The starting design is a 94-residue minibinder with no settled placement on its target, a DUF1934 domain-containing protein from Sporolactobacillus. All structures and changes in binding here come from computation, not experiment.

Target sequence: METHDAEIVFTSRIVSRQQPDANQITKSVLRGRIAEGAGSLYLIFSATVPEAGLVDYTIKLSGDGREALIRRKGAVPLRQPLFVGEPMRGTFEAPFGKLETEATALKINSSWDRETRSGTAGLVYEMMLQGEYVGRFRLDFRFTGMK

Starting binder sequence: SKIVEKLEQDVFLVPFNSEEAIEKKVKKVVKKAGVPKKESKKTIKRLLKDIKKAKKKKAEFVTVGYEKYIDEDGEERVEIKAYAVNLFNEKEDN

Co-folded model of the target and the binder:
Amino acid sequence: METHDAEIVFTSRIVSRQQPDANQITKSVLRGRIAEGAGSLYLIFSATVPEAGLVDYTIKLSGDGREALIRRKGAVPLRQPLFVGEPMRGTFEAPFGKLETEATALKINSSWDRETRSGTAGLVYEMMLQGEYVGRFRLDFRFTGMK
Amino acid sequence: SKIVEKLEQDVFLVPFNSEEAIEKKVKKVVKKAGVPKKESKKTIKRLLKDIKKAKKKKAEFVTVGYEKYIDEDGEERVEIKAYAVNLFNEKEDN
């Protein structure tokens, strides 16, 4: 598996049913890594979540655009598999127990240009939390490798 | 109190769309958790205050969770808290 240090521009858009007047767009410039292996692309980066602390993300995207896995380790663990068109069960650990998630991906895409050492990734999915619809998530990444 | 035995834990999503819906959910959870009747009103007020604080900080979701356990004295105890959840927001600029 080959890895590259990278700058990752991460844009998150959440259209929430719980807070329809609080649609949020967050843009972050992060330092992380891009990895390639076995027909998949991996985005690896750390973040600090307010009141929850440091977390480490690994986002795996299949080359065929059908599957992804969002994994978060640290203060508030999360594991969410995604498959285009299929509801996929995941988990989110909170104090006093696990919350069951269910996400249905609408779109998964990635590209990596080895010559320019640059690429993009995108995930669009709808999420249920404990059987209740939360909203639609759109995650977009643009990344540039250093070597 | 030190936890000798865990009996039950559970966690619930708090609605954000109205104060009435939030209060109804909190009351339901406090009852399910088995919070003593004497303490229920105070506990509900504390949880509602914490939920309002999380909304001001623009938490993506809020949960209320509880844990029931047996302490060192053999007494059944319950701990109940509201918790802000942020899945993907690293920082809020506003």

Each mutant is made from the current lead, initially the starting design, and compared with it. Mutations are always in the binder.

The predicted outcome of L87->E, in the binder's C-terminal loop, is a loss of binding. Neither version docks reliably, so contacts cannot explain it. One possibility is that this position meets a nonpolar surface, where burying a charge would be costly.

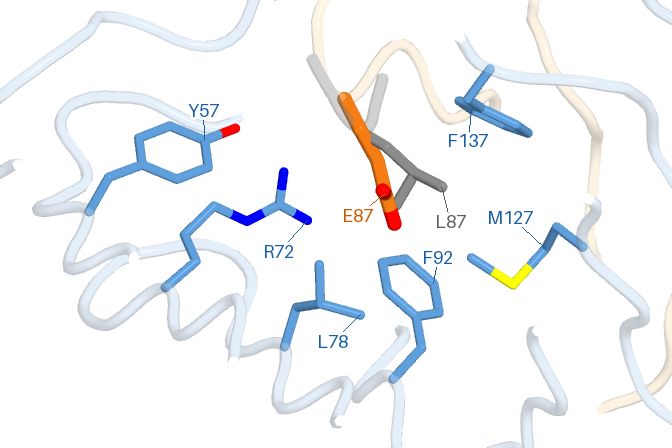
L87->E is shown with the old side chain gray, the new one orange, and target residues including Y57, F92 and M127 blue. Each close-up shows one of several predicted models, with close polar atoms joined by dashes; the description keeps to bonds found in a majority of the models.

Computed binding strength for Y83->M, in the third strand, seems level with the current lead. Exchanging the aromatic ring for a flexible nonpolar chain leaves the placement unresolved, and Y83 stays.

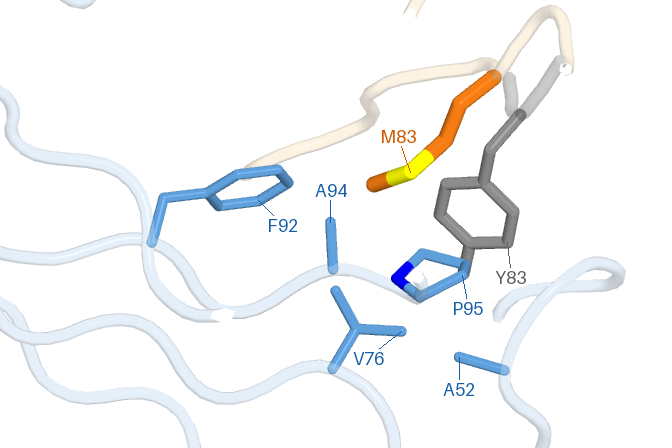
Y83->M is shown with target V76, F92, A94 and P95.

The modelled interaction of the loop mutant E92->D keeps about the strength of the current lead. The shorter side chain carries the same charge and finds no lasting partner on the target, so it is not adopted.

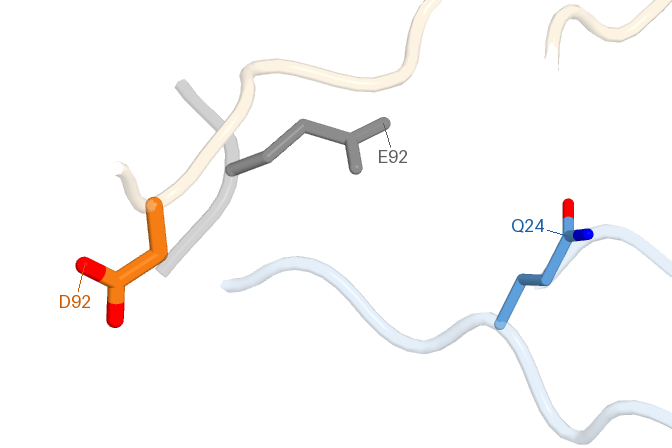
E92->D is shown beside target Q24.

For E67->L, in the second strand, the prediction is no real change in binding. The glutamate had no reliable position on the target, while the leucine rests against target F96. This nonpolar pairing is apparently too little on its own, and E67 stays.

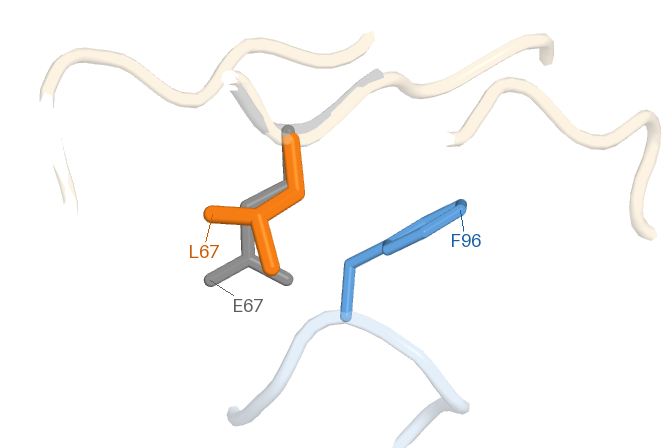
E67->L is shown near target F96, with the old binder overlaid on the new pose.

Binding for the loop mutant K91->D is expected to be about level with the current lead. The aspartate makes no consistent target contact, and the charge reversal is not carried forward.

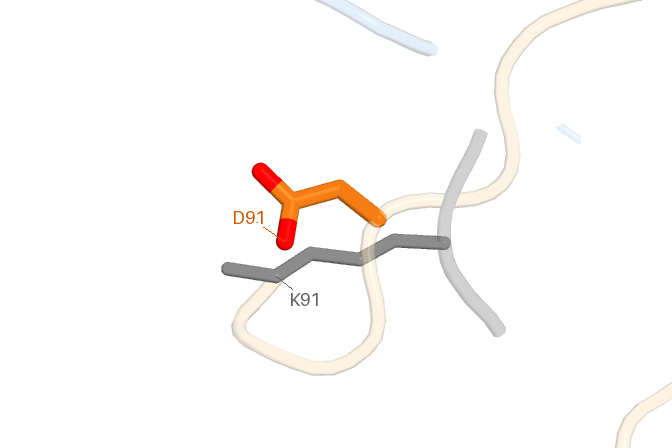
K91->D is shown with no target residue close enough to draw.

The loop mutant N86->L roughly keeps the current lead's predicted strength. Where the asparagine had no defined partners, the leucine lies against target V49 and P50, and its backbone hydrogen-bonds to target R72. These plausible contacts bring no clear advantage, so N86 stays.

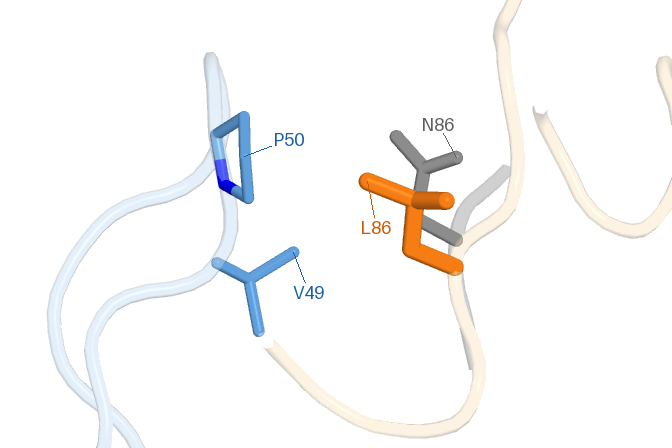
N86->L is shown with target V49 and P50.

The computed outcome of D10->A, in the first strand, is no real change in binding. Removing the carboxylate leaves the docking as uncertain as before, and the mutation is set aside.

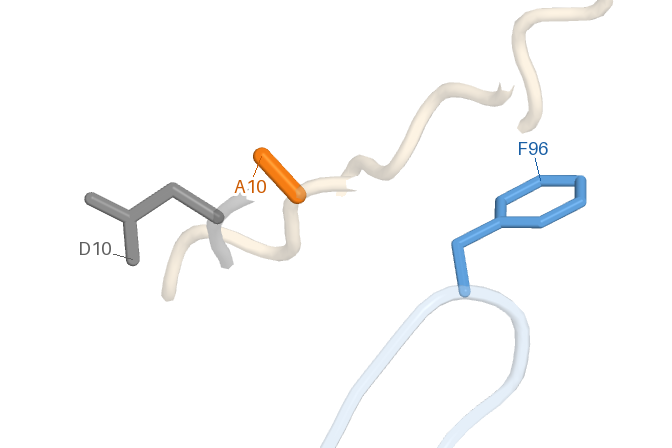
D10->A is shown near target F96.

Predicted binding for the loop mutant F88->Y seems on a par with the current lead. The tyrosine sits among target I70, Y125, F137 and L139 and hydrogen-bonds to Y125. This largely nonpolar site looks suited to a ring, but the phenylalanine's placement is too uncertain for comparison. The added hydroxyl shows no benefit, and F88 stays.

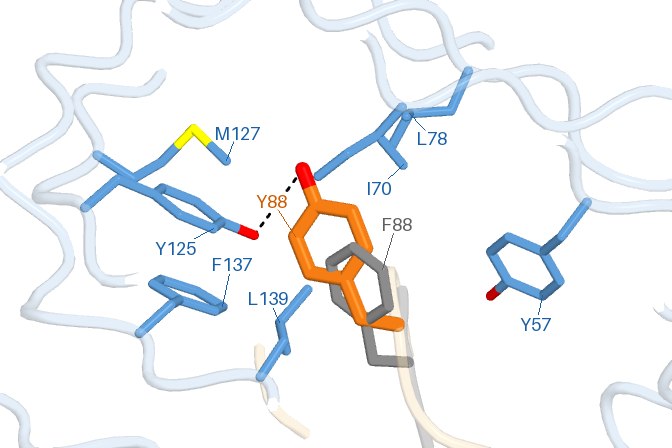
F88->Y is shown among target I70, Y125, F137 and L139.

With Q9->P, in the first strand, the modelled interaction loses strength against the current lead. There are no dependable contacts to compare. Proline lacks a backbone NH and fits poorly in most strands, so it may disturb the binder's own sheet.

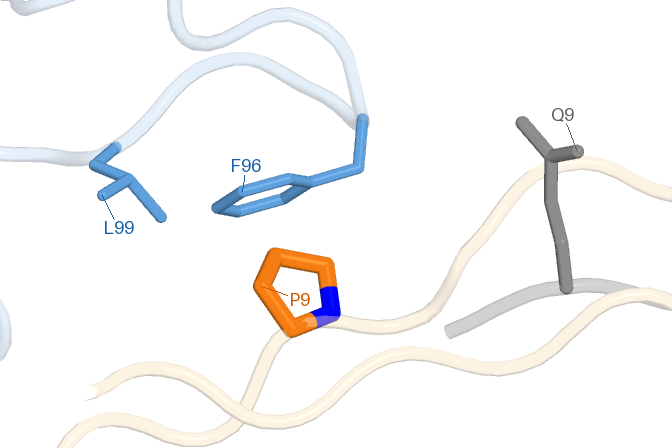
Q9->P is shown near target F96 and L99, with the old binder overlaid on the new pose.

The expected result of L87->D is a loss of binding, again without a settled placement. Two acidic side chains of different lengths now fare worse than leucine, which suggests that the trouble is the added charge or the lost nonpolar surface.

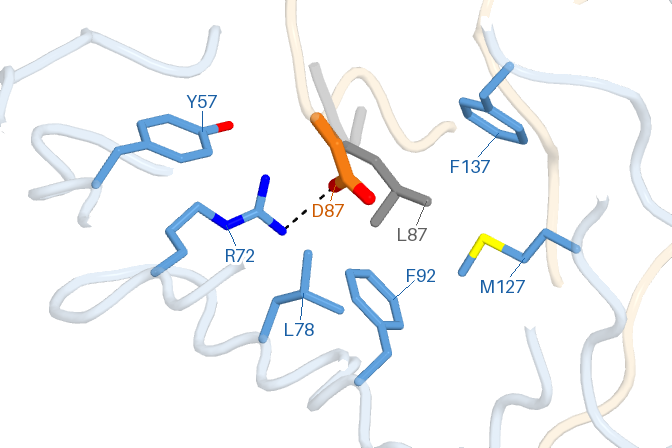
L87->D is shown with target Y57, R72, L78, F92, M127 and F137.

Computed binding for L13->P, in the first strand, seems level with the current lead. The proline touches target L129 and E132, whereas the leucine had no reliable placement. Proline appears tolerated here, but the starting design remains the current lead.

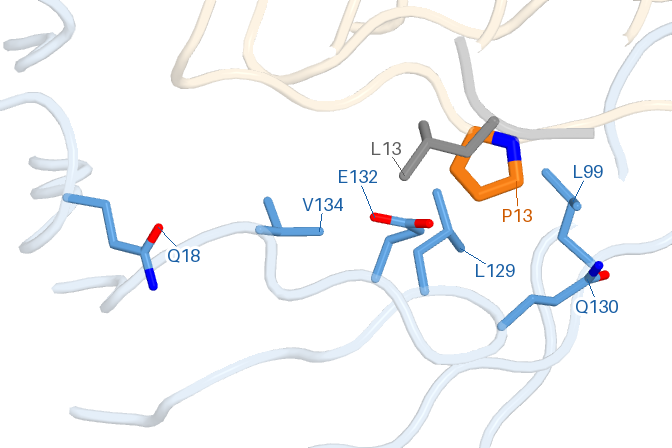
L13->P is shown with target L129, Q130 and E132.

The modelled interaction of the loop mutant E90->Y gains strength over the current lead. The glutamate had no defined site, but the tyrosine nestles among target F10, L30, F45, A47, V49 and Y57. This aromatic and aliphatic pocket suits a ring much better than a carboxylate, and filling it probably anchors the loop. The mutant becomes the current lead.

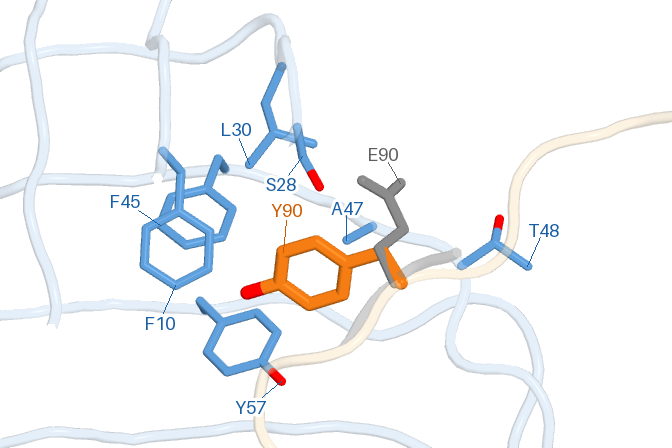
E90->Y is shown with target F10, L30, F45, A47 and Y57.

The predicted outcome of Y66->I, in the second strand, is a loss of binding. Both side chains only graze target F96, so the cause may be indirect. Binder N89 gains a hydrogen bond to target Q24, but binder Y90 loses contact with target F45, and the backbones of binder N86 and K91 lose hydrogen bonds to target E51 and T48, respectively. Y66 may help support the loop's fit, and it stays.

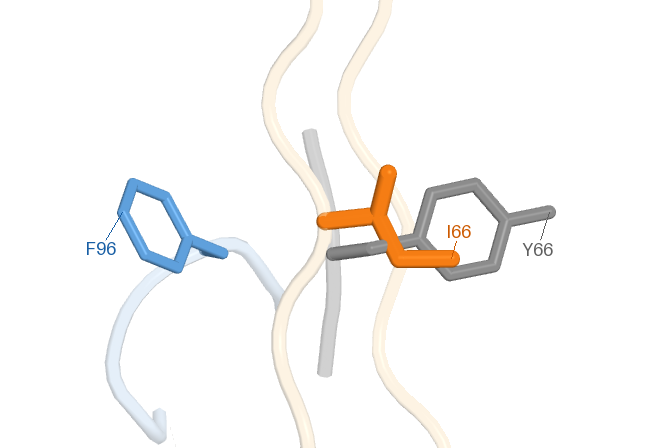
Y66->I is shown beside target F96.

Modelled binding for F16->D, in the loop after the first strand, seems weaker than for the current lead. The phenylalanine leans on target A22, with a backbone hydrogen bond to target Q19. The aspartate instead lies along target S16, R17 and Q18, hydrogen-bonding to S16 and the backbones of the other two. Binder F12 and V14 gain contacts, while binder V11, K81 and N86 lose theirs with target L99, F96 and P50, respectively. The new hydrogen bonds may not repay the cost of stripping water from a carboxylate, and F16 stays.

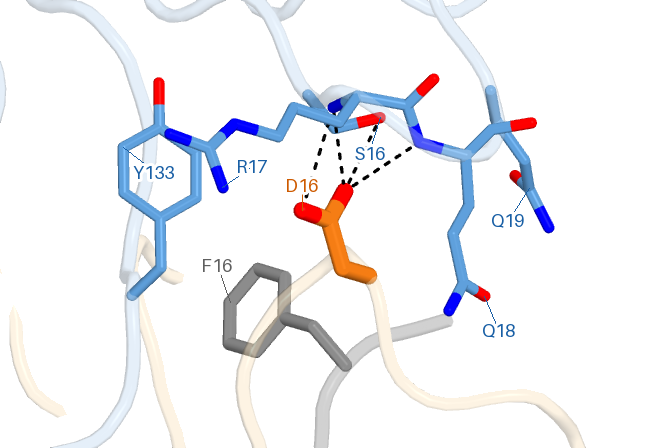
F16->D is shown with target S16, R17, Q18 and Q19, with the old binder overlaid on the new pose.

With L87->F, the predicted interaction gains a great deal of strength over the current lead. The leucine contacts target F92, M127 and F137, and its backbone hydrogen-bonds to target Y57. Phenylalanine keeps all of these, reaches target L78, T101 and L129, and adds a backbone hydrogen bond to target R72. The larger ring probably fills this hydrophobic cavity more completely, a reading that also fits the poor results of both acids.

Elsewhere, binder K57 forms a salt bridge with target E51, and binder T63 and V85 meet target L99, while binder N86 lets go of target P50 and E51. The current lead is now L87->F/E90->Y.

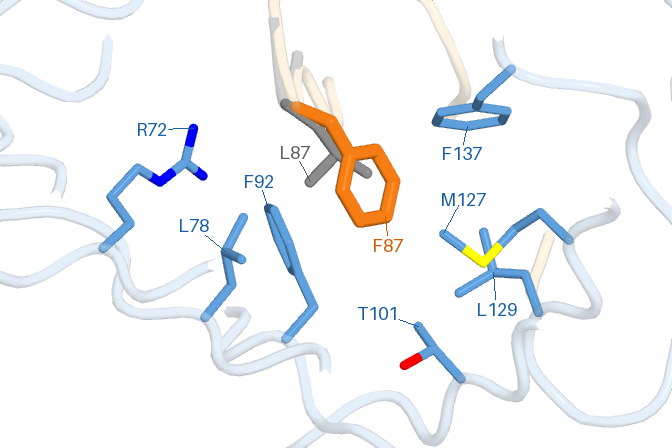
L87->F is shown among target R72, L78, F92, T101, M127, L129 and F137.

The computed outcome of P15->L, in the loop after the first strand, is a gain in binding. Proline has no persistent target contact, whereas leucine reaches target Q19, E132 and V134. The backbone of binder L13 gains a hydrogen bond to target Q130, and binder K25 and K55 form salt bridges with target E132 and D21, respectively. Binder F61, Y83 and V85 give up some contact with target aromatic residues. The longer side chain and freer backbone may together improve the fit, and the mutation joins the current lead.

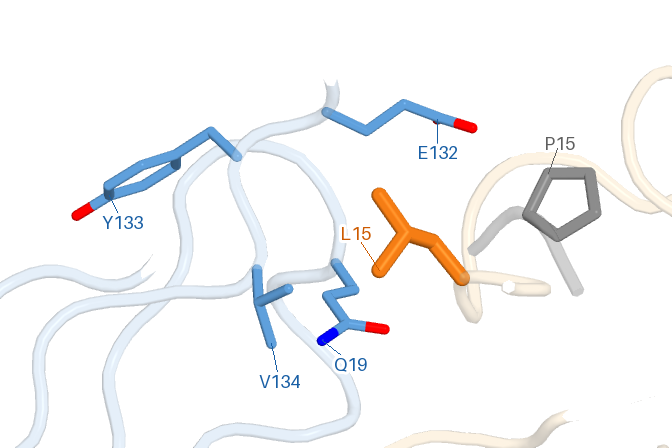
P15->L is shown with target Q19, E132, Y133 and V134.

Predicted binding for K91->S seems far weaker than for the current lead. Serine keeps the contact and backbone-to-backbone hydrogen bond with target T48 but loses the lysine's contact with target P50. The whole binder shifts: its L7 and Q9 gain contacts around target F96, G97 and L99, while its V11 loses target G97 and Q130, and its L13 loses target L129. Lysine's long aliphatic stem may brace the loop. K91->D made little difference earlier, perhaps because the starting design had no settled arrangement to disrupt. K91 stays.

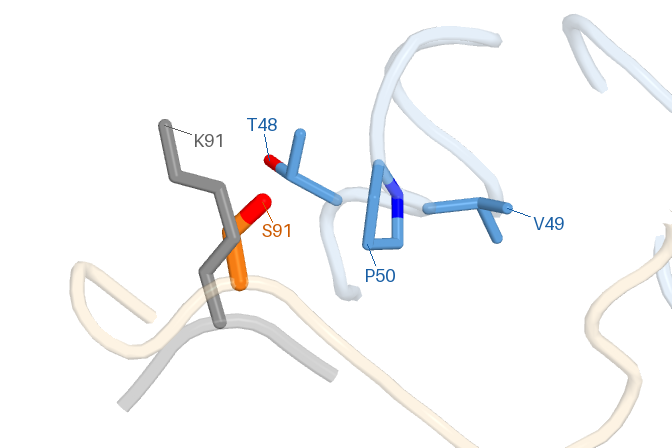
K91->S is shown with target T48, V49 and P50.

The best design overall is P15->L/L87->F/E90->Y. It is predicted to bind far better than the starting design, and its interface is modelled with confidence.

Final binder sequence: SKIVEKLEQDVFLVLFNSEEAIEKKVKKVVKKAGVPKKESKKTIKRLLKDIKKAKKKKAEFVTVGYEKYIDEDGEERVEIKAYAVNFFNYKEDN

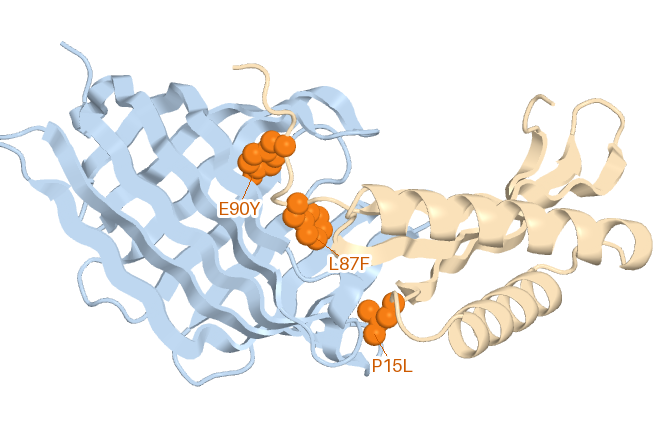
The final complex is shown with the target pale blue, the binder pale orange, and the side chains of P15->L/L87->F/E90->Y as orange spheres.

Against this target, the predictions favor a loop that sets aromatic side chains into the hydrophobic pockets between its strands. In the final model, binder F87 lies against target V76, L78 and F92, binder F88 against target F10, Y57, F137 and L139, and binder Y90 in the pocket around target L30 and F45. Backbone hydrogen bonds from binder N86, F87 and K91 to target R72, Y57 and T48, respectively, appear to hold this loop in place. Once it is seated, lysine is strongly preferred to serine at binder position 91.

Around that core, the predictions favor a nonpolar side chain with leucine's reach at binder position 15. Binder V11, L13, F61 and T63 cover the surface around target F92, L99 and L129, while binder K25, K55 and K57 pair with target acids, although their individual contributions are not isolated.

The predictions argue against acids at binder position 87, aspartate at 16, proline at 9 and isoleucine in place of Y66. New contacts alone often change little, and the predicted gains come from fitting larger hydrophobic or aromatic side chains at binder positions 15, 87 and 90.